Binder mutations against a response regulator, round by round

The target is a response regulator from an Anaerolineae bacterium, possibly one domain of the full protein.

Target sequence: MSIKLLIIDDDPSITDMLGLVLPTKGFEVFSTNAGEDGLQATQTIDPDVVVLDLMMPGLDGWNLCKKIRSFSEVPILVLSAVIEARSMTRAMEQGANDYLTKPVPLDTLVTRIQHLARQ

Starting binder, a 78-residue minibinder: SEEEEEKLEAIQKFILRLYKLFISFIKKDPESPEAEKAFEKLKEEGKKTVDEKLAKAIYDEVKKAFKDVVEYRKKKKQ

Predicted complex (target, then binder):
């Protein structure tokens, strides 16, 4: 059974790229480009791992983590351009399980997703 | 620092340009000379704005992923 992965990022270049590449690594990939859609998709898809961006218009990633945690313990990997330590700490406090800064090597991303999926 | 942020922005720009090129060619004519020329041109542009060794590493990773996706899509079509 393949790992079900939900990617939530407002940049379609990110979601399109990962949606093309990650299936070659054995993932079943779903994506959304807005935090509100991502929240709904987390419930309907019931993914094994959520990968989300922090800086999104509307429902941002920090608040998305908090909202997901109101109903799910799904592993959350933050993938964001934000490098500030307080922003990273806040994301972990809001329920994120891992944090990677963009740009990240694709192999690193795959390994971290696989690690989270086993927990 | 402001200098480190500018370097990260340049890296992110280079990566996103590679991703857009990837996406544009993967569904059209991915093994064409046009695709190869476009990737090579972007590689050379990236070397001018990002550390040359890092630009090459990023480029090589994206090109490998491109080839993997091409092969994956061939298997699905059969």
């Amino acid at each position: 059974m393949s790992i079900k992965l939900l990617i939530i990022d407002d940049d379609p270049s990110i979601t399109d790229m990962l949606g093309l590449v990650l299936p070659t690594k054995g993932f079943e990939v779903f994506s959304t480009n807005a935090g509100e859609d991502g929240l709904q998709a987390t419930q309907t898809i019931d993914p094994d791992v959520v990968v989300l961006d922090l800086m999104m218009p509307g429902l941002d990633g920090w608040n998305l983590c908090k909202k997901i945690r109101s109903f799910s313990e799904v592993p959350i990997l933050v993938l964001s351009a934000v490098i500030e330590a307080r922003s990273m700490t806040r994301a972990m406090e809001q329920g994120a399980n891992d944090y990677l800064t963009k740009p990240v090597p694709l192999d690193t991303l795959v390994t971290r997703i696989q690690h989270l999926a086993r927990q | 620092s402001e200098e480190e942020e500018e370097k990260l922005e340049a890296i992110q720009k280079f990566i996103l340009r590679l991703y857009k090129l990837f996406i544009s060619f993967i569904k059209k004519d991915p093994e064409s000379p046009e695709a190869e020329k476009a990737f090579e041109k972007l590689k050379e542009e990236g070397k001018k704005t990002v550390d040359e060794k890092l630009a090459k590493a990023i480029y090589d990773e994206v090109k490998k992923a491109f080839k993997d996706v091409v092969e994956y899509r061939k298997k699905k079509k059969q």

Everything said here about structure or binding comes from computational prediction, not from measurement.

Round 1. The mutations were L8Q, Q12L and D68E. On helix 1 of the binder, Leu8 sat against target Ile83, and the side chain of Gln12 hydrogen-bonded to the backbone of target Lys102. On helix 3, Asp68 formed a salt bridge with target Lys25. The variant's affinity for the target was estimated to be higher than that of the starting design, so it became the working design. Gln8 now hydrogen-bonded to the backbone of Ala81 and Lys102, Leu12 packed against Ala81, Lys102 and Pro103, and Glu68 kept the salt bridge. The polar and greasy side chains had in effect traded places, which may suit this edge better, though the three changes weren't separated.

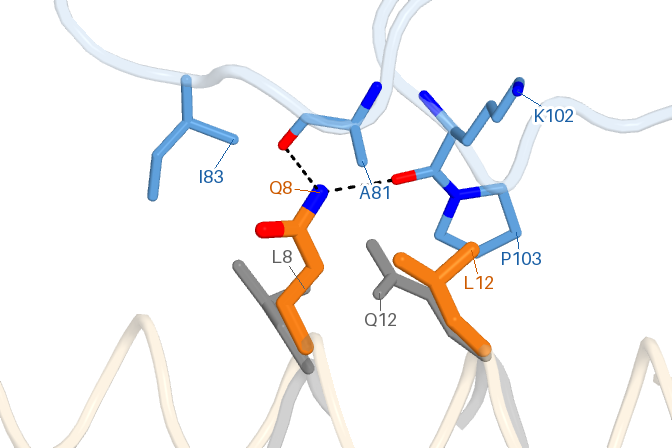
Close-up of L8Q and Q12L, with the old side chains in gray, the new ones in orange and target residues Ala81, Ile83, Lys102 and Pro103 in blue. Each close-up shows one of several predicted models, with close polar atoms joined by dashes; the discussion ignores those that don't recur across predictions.

Round 2. Here E4A was paired with V69I. Glu4, on helix 1, had no steady contact with the target, while Val69, on helix 3, packed against target Leu20 and Val21. The modelled interaction lost a great deal of strength against the working design, which stayed as it was. Ile69 still touched Leu20 and Val21, but binder Ile26 lost Leu20 and Tyr72 lost Pro23. The extra bulk at 69 may have disturbed its neighbors, but the contacts alone don't account for so large a drop.

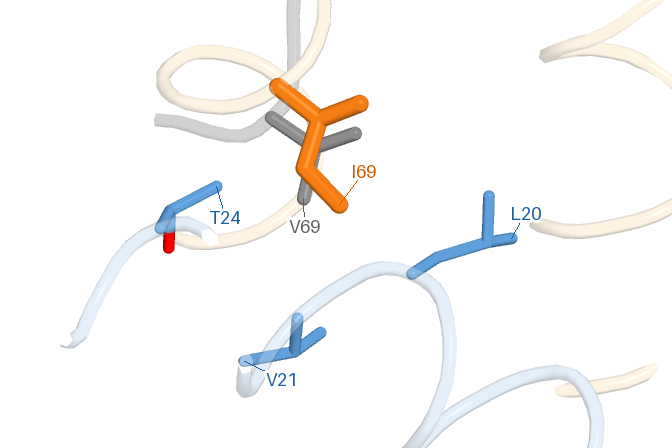
Close-up of V69I beside target residues Leu20, Val21 and Thr24.

Round 3. F22K, A65K and Y72F came together. Phe22 packed against target Met17, Leu20 and Val21, Ala65 against Val21, and Tyr72 against Pro23 and Thr24. Per the model, the set probably impaired recognition of the target severely, and the working design was kept. No reliable placement of the variant emerged, so there are no new contacts to read. A likely factor is the two added lysines, which put charge where the binder had been nonpolar.

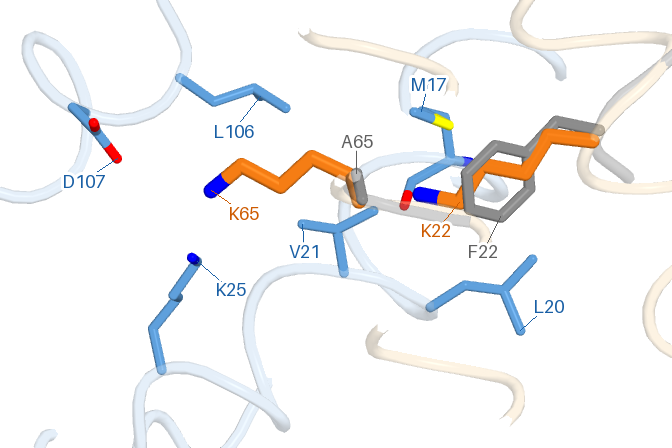
Close-up of F22K and A65K, laid onto the earlier design's pose, with target residues Met17, Leu20, Val21, Lys25, Leu106 and Asp107.

Round 4. V69I returned, this time with E2D. Glu2, near the start of helix 1, had no steady target contact, and Val69 still packed against target Leu20 and Val21. With this pair, the binder was predicted to hold the target far less strongly, so neither mutation was carried forward. Ile69 again kept both of its contacts. The losses were elsewhere: Gln8's hydrogen bond to the Ala81 backbone, Phe22's contact with Val21 and Ile26's with Leu20. As in round 2, a tight fit around 69 is possible but unproven.

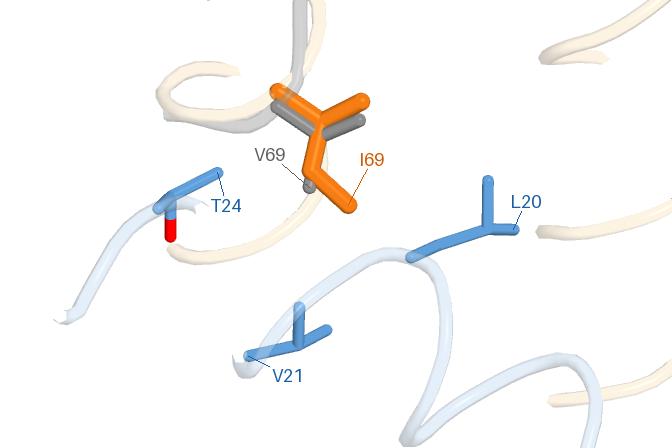
Close-up of V69I beside target residues Leu20, Val21 and Thr24.

Round 5. Three helix 3 positions changed: A65L, E68K and Y72R. Ala65 packed against target Val21, Glu68 held its salt bridge with Lys25, and Tyr72 packed against Pro23 and Thr24. Were the binder to take these on, the computed result would be a heavy loss of binding, and the working design stood. The model gave no trustworthy pose. E68K is the easiest to fault, since it would set a positive charge near the positive Lys25, but its share of the loss wasn't isolated.

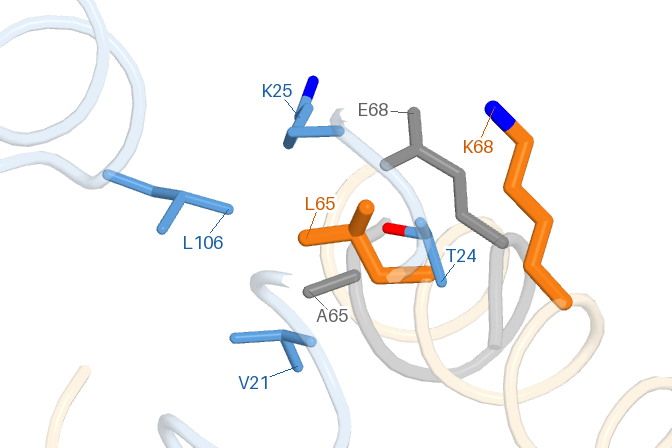
Close-up of A65L and E68K, with target residues Val21, Thr24, Lys25 and Leu106.

Round 6. F22L, E61V and Y72V were tested together. Phe22 packed against target Met17, Leu20 and Val21. Glu61, on helix 3, packed against Pro105 and Leu106 and hydrogen-bonded through its side chain to the backbone of Leu106. Tyr72 lay against Pro23 and Thr24. The variant's affinity was estimated to be far lower than that of the working design, which remained in place. Its pose couldn't be trusted. One plausible cost is that valine at 61 can't make the side-chain hydrogen bond that glutamate made.

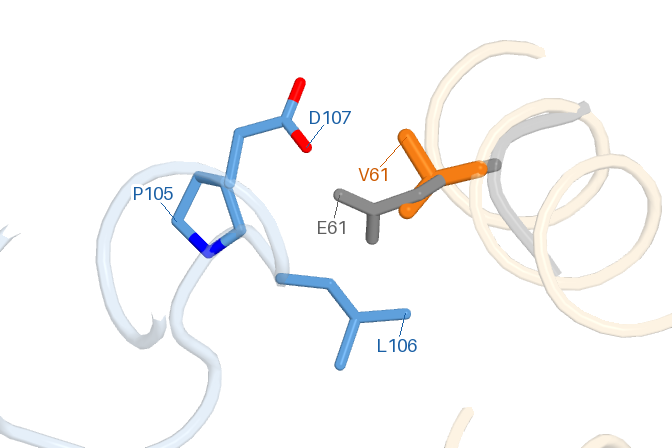
Close-up of E61V, laid onto the earlier design's pose, with target residues Pro105, Leu106 and Asp107.

Round 7. Helix 1 took I15T and F22V. Ile15 packed against target Pro103, and Phe22 against Met17, Leu20 and Val21. The modelled interaction gained strength over the working design, and both mutations were carried forward. Thr15 kept Pro103, while Val22 touched only Met17. Binder Ile23 picked up Met17, and Gln8 lost its hydrogen bond to Ala81. The smaller Val22 may have let the helix settle closer, but the contact list is shorter overall and doesn't really explain the gain.

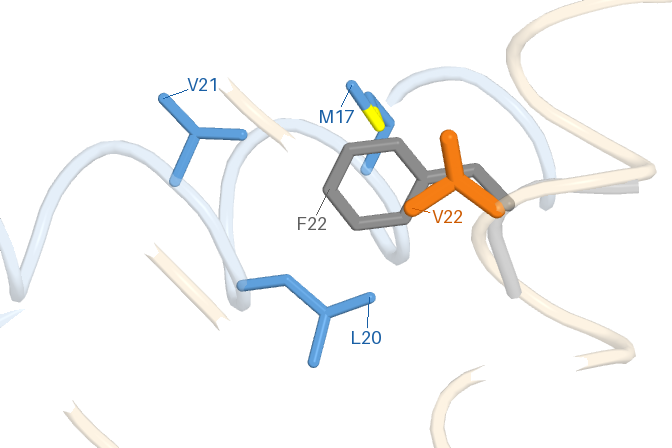
Close-up of F22V beside target residues Met17, Leu20 and Val21.

Round 8. The mutations were E3K, E5K and F66Y. Glu3 and Phe66 had no steady target contact, and Glu5, on helix 1, only grazed target Ile83. Per the model, the set probably left recognition of the target intact, and the working design was retained. Lys5 grazed Ile83 just as Glu5 had, and the other two still touched nothing steadily. That fits positions at or beyond the edge of the interface, where even a reversal of charge costs little.

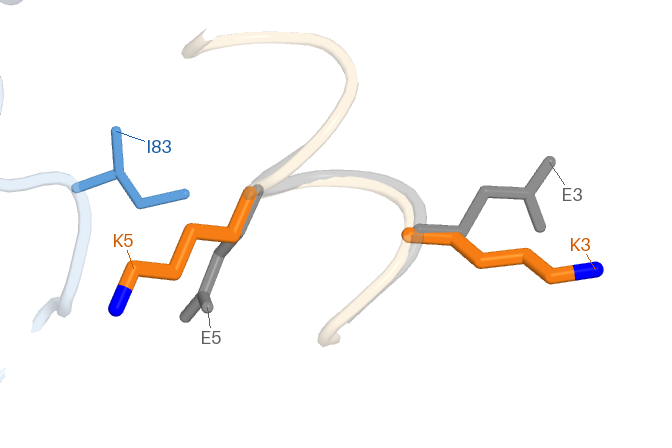
Close-up of E5K and E3K, with target residue Ile83.

Round 9. K20R, L54I and F66Y came next. Lys20, on helix 1, packed against target Ser13, while Leu54 and Phe66, both on helix 3, had no steady target contact. With these three, the binder was predicted to bind just as strongly, and the working design wasn't replaced. Arg20 now hydrogen-bonded to Ser13, and the other two stayed clear of the target. Arginine keeps lysine's positive charge, so a near-neutral swap is reasonable, and the new hydrogen bond brought no visible benefit.

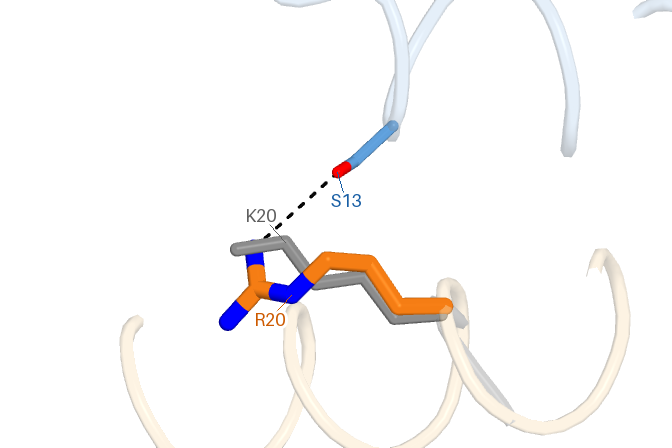
Close-up of K20R beside target residue Ser13.

Round 10. V69I appeared again, now with I26V and K53E. Ile26 packed against target Leu20, Val69 against Leu20 and Val21, and Lys53 had no steady target contact. Were the binder to take on this set, the expected result would be essentially no change in binding, so the working design stayed. Val26 kept Leu20, and Ile69 added Met17 to its two contacts, while Ala65 lost Val21. Ile69 fared better here than in rounds 2 and 4, perhaps because Val22 and Val26 are smaller than the residues they replaced and left it room.

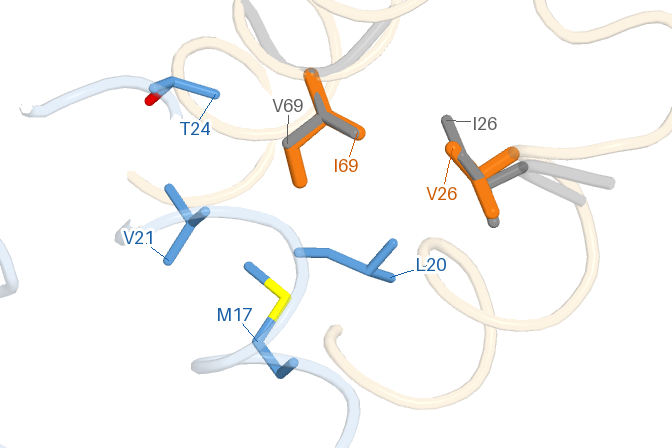
Close-up of V69I and I26V, with target residues Met17, Leu20, Val21 and Thr24.

Round 11. I11Y and L12Q changed neighbors on helix 1. Ile11 packed against target Pro103, and Leu12 against Lys102 and Pro103. The variant's affinity was estimated to be close to that of the working design, which was kept. Tyr11 still lay against Pro103, and Gln12 held on to Lys102 but not Pro103. An aromatic ring commonly packs well on proline, which may have offset the contact lost at 12.

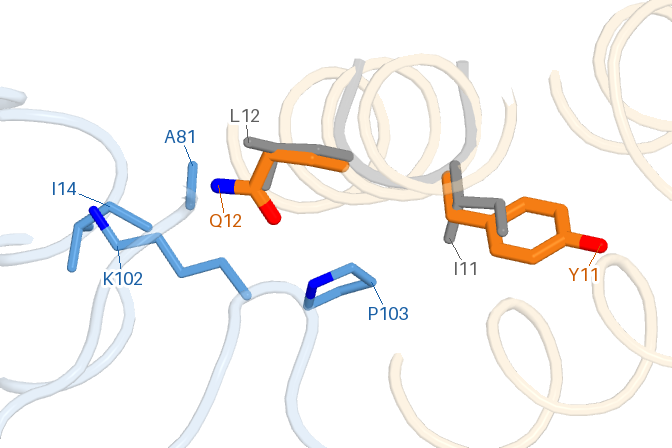
Close-up of L12Q and I11Y, with target residues Ile14, Ala81, Lys102 and Pro103.

Round 12. T15W, Y19I and V69S were combined. Thr15 packed against target Pro103, Tyr19 against Ile14 and Met17, and Val69 against Leu20 and Val21. The modelled interaction lost much of its strength against the working design, which stood. Trp15 reached Ile14, Lys102 and Pro103, Ile19 touched Ser13 and Met17, and Ser69 hydrogen-bonded to the Leu20 backbone. Leu12 lost Pro103 and Ile23 lost Met17. A polar serine is a poor substitute on a greasy patch, which may be part of it.

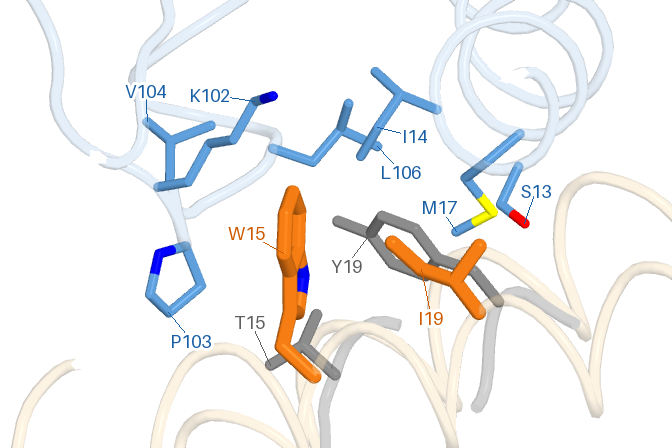
Close-up of Y19I and T15W, with target residues Ser13, Ile14, Met17, Lys102, Pro103, Val104 and Leu106.

Round 13. Y19I was joined by I23Y. Tyr19 packed against target Ile14 and Met17, and Ile23 against Ser13, Asp16 and Met17. Per the model, the pair probably impaired recognition badly, and the working design was unchanged. No dependable pose came out. The pair removed an aromatic ring at 19 and put a bulkier one at 23, so a misfit at either position is possible.

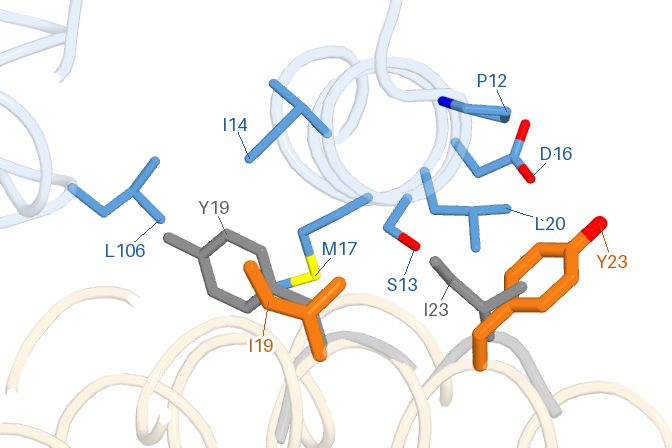
Close-up of I23Y and Y19I, with target residues Pro12, Ser13, Ile14, Asp16, Met17, Leu20 and Leu106.

Round 14. V22K and E61Q were tried. Val22 packed against target Met17, while Glu61 packed against Pro105 and Leu106 and hydrogen-bonded to the Leu106 backbone. With both in place, the binder was predicted to bind far less strongly, and neither was kept. Lys22 had no steady contact, and Gln61 only brushed Pro105 and Leu106. Val69 gained Thr24, but Thr15 lost Pro103, Tyr19 lost Ile14 and Ile23 lost Ser13. A charged lysine facing Met17 is a plausible cause.

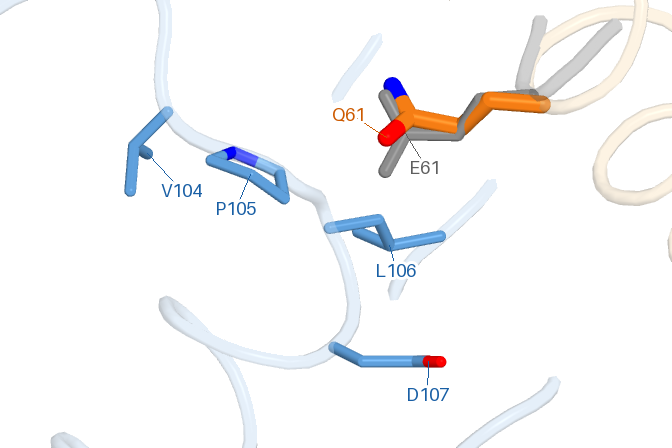
Close-up of E61Q, with target residues Val104, Pro105, Leu106 and Asp107.

Round 15. The mutations were L16W and I23V. Leu16 packed against target Ile14, and Ile23 against Ser13, Asp16 and Met17. Were the binder to take on both, the computed result would be a severe loss of binding, so the working design held. The model settled on no clear pose. Tryptophan is much larger than leucine and may not have fitted at 16.

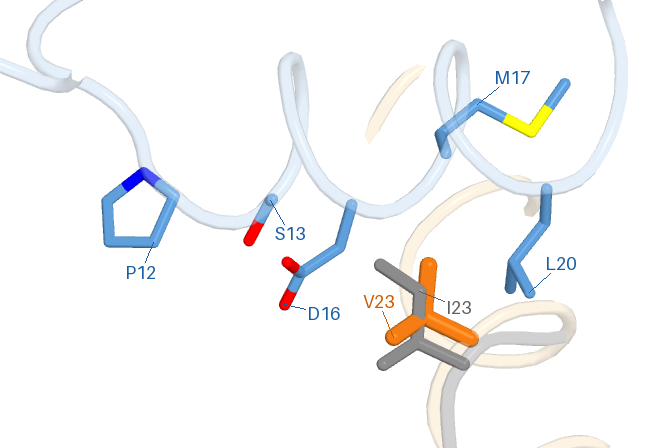
Close-up of I23V, with target residues Pro12, Ser13, Asp16, Met17 and Leu20.

Round 16. L16V, I26A and E68A all shortened side chains. Leu16 packed against target Ile14, Ile26 against Leu20, and Glu68 held its salt bridge with Lys25. The variant's affinity was estimated to be far lower than that of the working design, which was retained. Val16 just grazed Ser13 and Ile14, Ala26 touched nothing steadily, and Ala68 packed against Thr24 without the salt bridge. Lost nonpolar surface and lost charge pairing both fit the result.

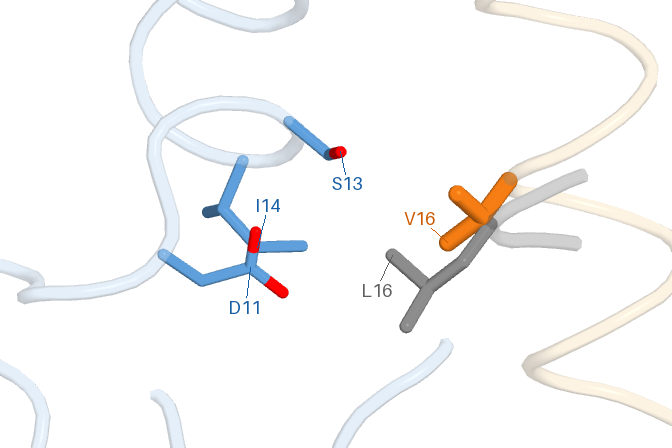
Close-up of L16V, with target residues Asp11, Ser13 and Ile14.

Round 17. T15K, V62M and V69L were made together. Thr15 packed against target Pro103, Val62, on helix 3, only grazed Met17, and Val69 packed against Leu20 and Val21. The modelled interaction lost a large part of its strength against the working design, which carried on. With no reliable pose, the cause can't be assigned, though a lysine at 15 would bring positive charge close to target Lys102.

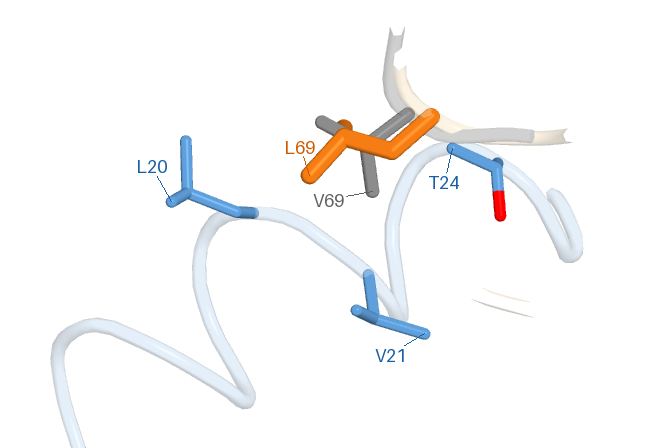
Close-up of V69L, with target residues Leu20, Val21 and Thr24.

Round 18. L12A, A65G and Y72F were combined. Leu12 packed against target Lys102 and Pro103, Ala65 against Val21, and Tyr72 against Pro23 and Thr24. Per the model, the set probably impaired recognition of the target, and the working design stayed. Ala12 lost its contacts and Gly65 only grazed Val21, while Phe72 kept both of its own. Glu61 gained a hydrogen bond to the Asp107 backbone and Lys64 a salt bridge with Asp107, but Ile23 lost Met17. The trimmed nonpolar surface at 12 and 65 probably outweighed those gains.

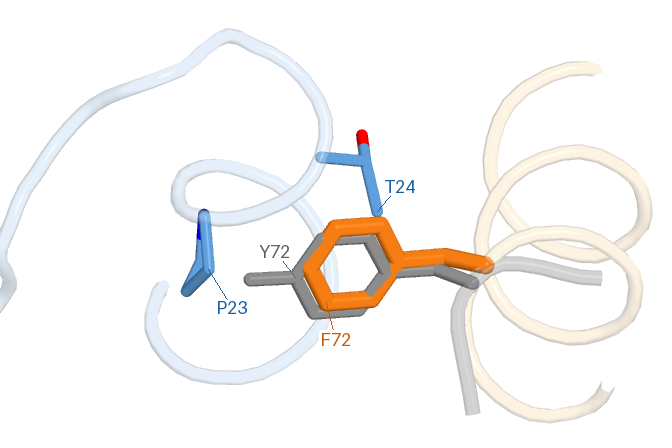
Close-up of Y72F, with target residues Pro23 and Thr24.

Round 19. The mutations were L12F, I23V and E68I. Leu12 packed against target Lys102 and Pro103, Ile23 against Ser13, Asp16 and Met17, and Glu68 formed its salt bridge with Lys25. With all three, the binder was predicted to bind less strongly, so none was adopted. Phe12 added Ala81 to its contacts, but Val23 kept only Asp16, Ile68 packed against Thr24 instead of pairing with Lys25, and Ala65 lost Val21. Losing the salt bridge is one likely cost.

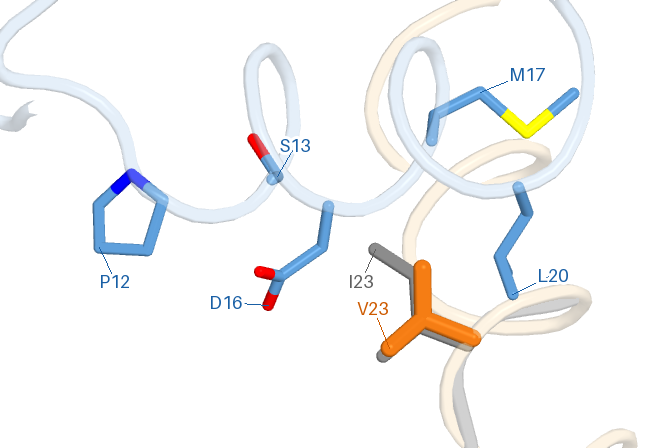
Close-up of I23V, with target residues Pro12, Ser13, Asp16, Met17 and Leu20.

The best design overall was the one from round 7, which carries L8Q, Q12L, I15T, F22V and D68E relative to the start.

Final sequence: SEEEEEKQEAILKFTLRLYKLVISFIKKDPESPEAEKAFEKLKEEGKKTVDEKLAKAIYDEVKKAFKEVVEYRKKKKQ

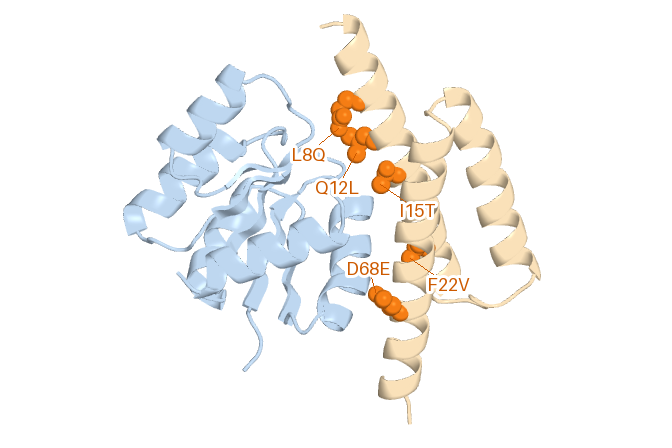
The whole final complex, with the target in pale blue, the binder in pale orange and the side chains that differ from the start as orange spheres.

What does this target want from a binder? The predictions favor a nonpolar stripe along helix 1: Ile11, Leu12 and Thr15 near target Pro103, Leu16 and Tyr19 on Ile14, Val22 and Ile23 on Met17, and Ile26 on Leu20. Tyrosine at 11 and valine at 26 were tolerated in mixed sets. Glutamine at 12 was tolerated too, beside Tyr11, whereas alanine there lost its contacts in a weaker set. Every set that changed 16 or 19 did worse, as did both with lysine at 22.

On helix 3, they favor a small Ala65, a compact nonpolar residue at 69, an aromatic at 72, Glu61 for the Leu106 backbone and an acid at 68 for Lys25. Isoleucine at 69 gave mixed results that seemed to depend on its surroundings. Most of these changes were made in groups, so treat each position as a lead, not a verdict. The things to avoid are lysine against the nonpolar patch, loss of the acid facing Lys25, and large swaps at packed positions. Positions 3, 5 and 66, away from the main contacts, look freer to vary.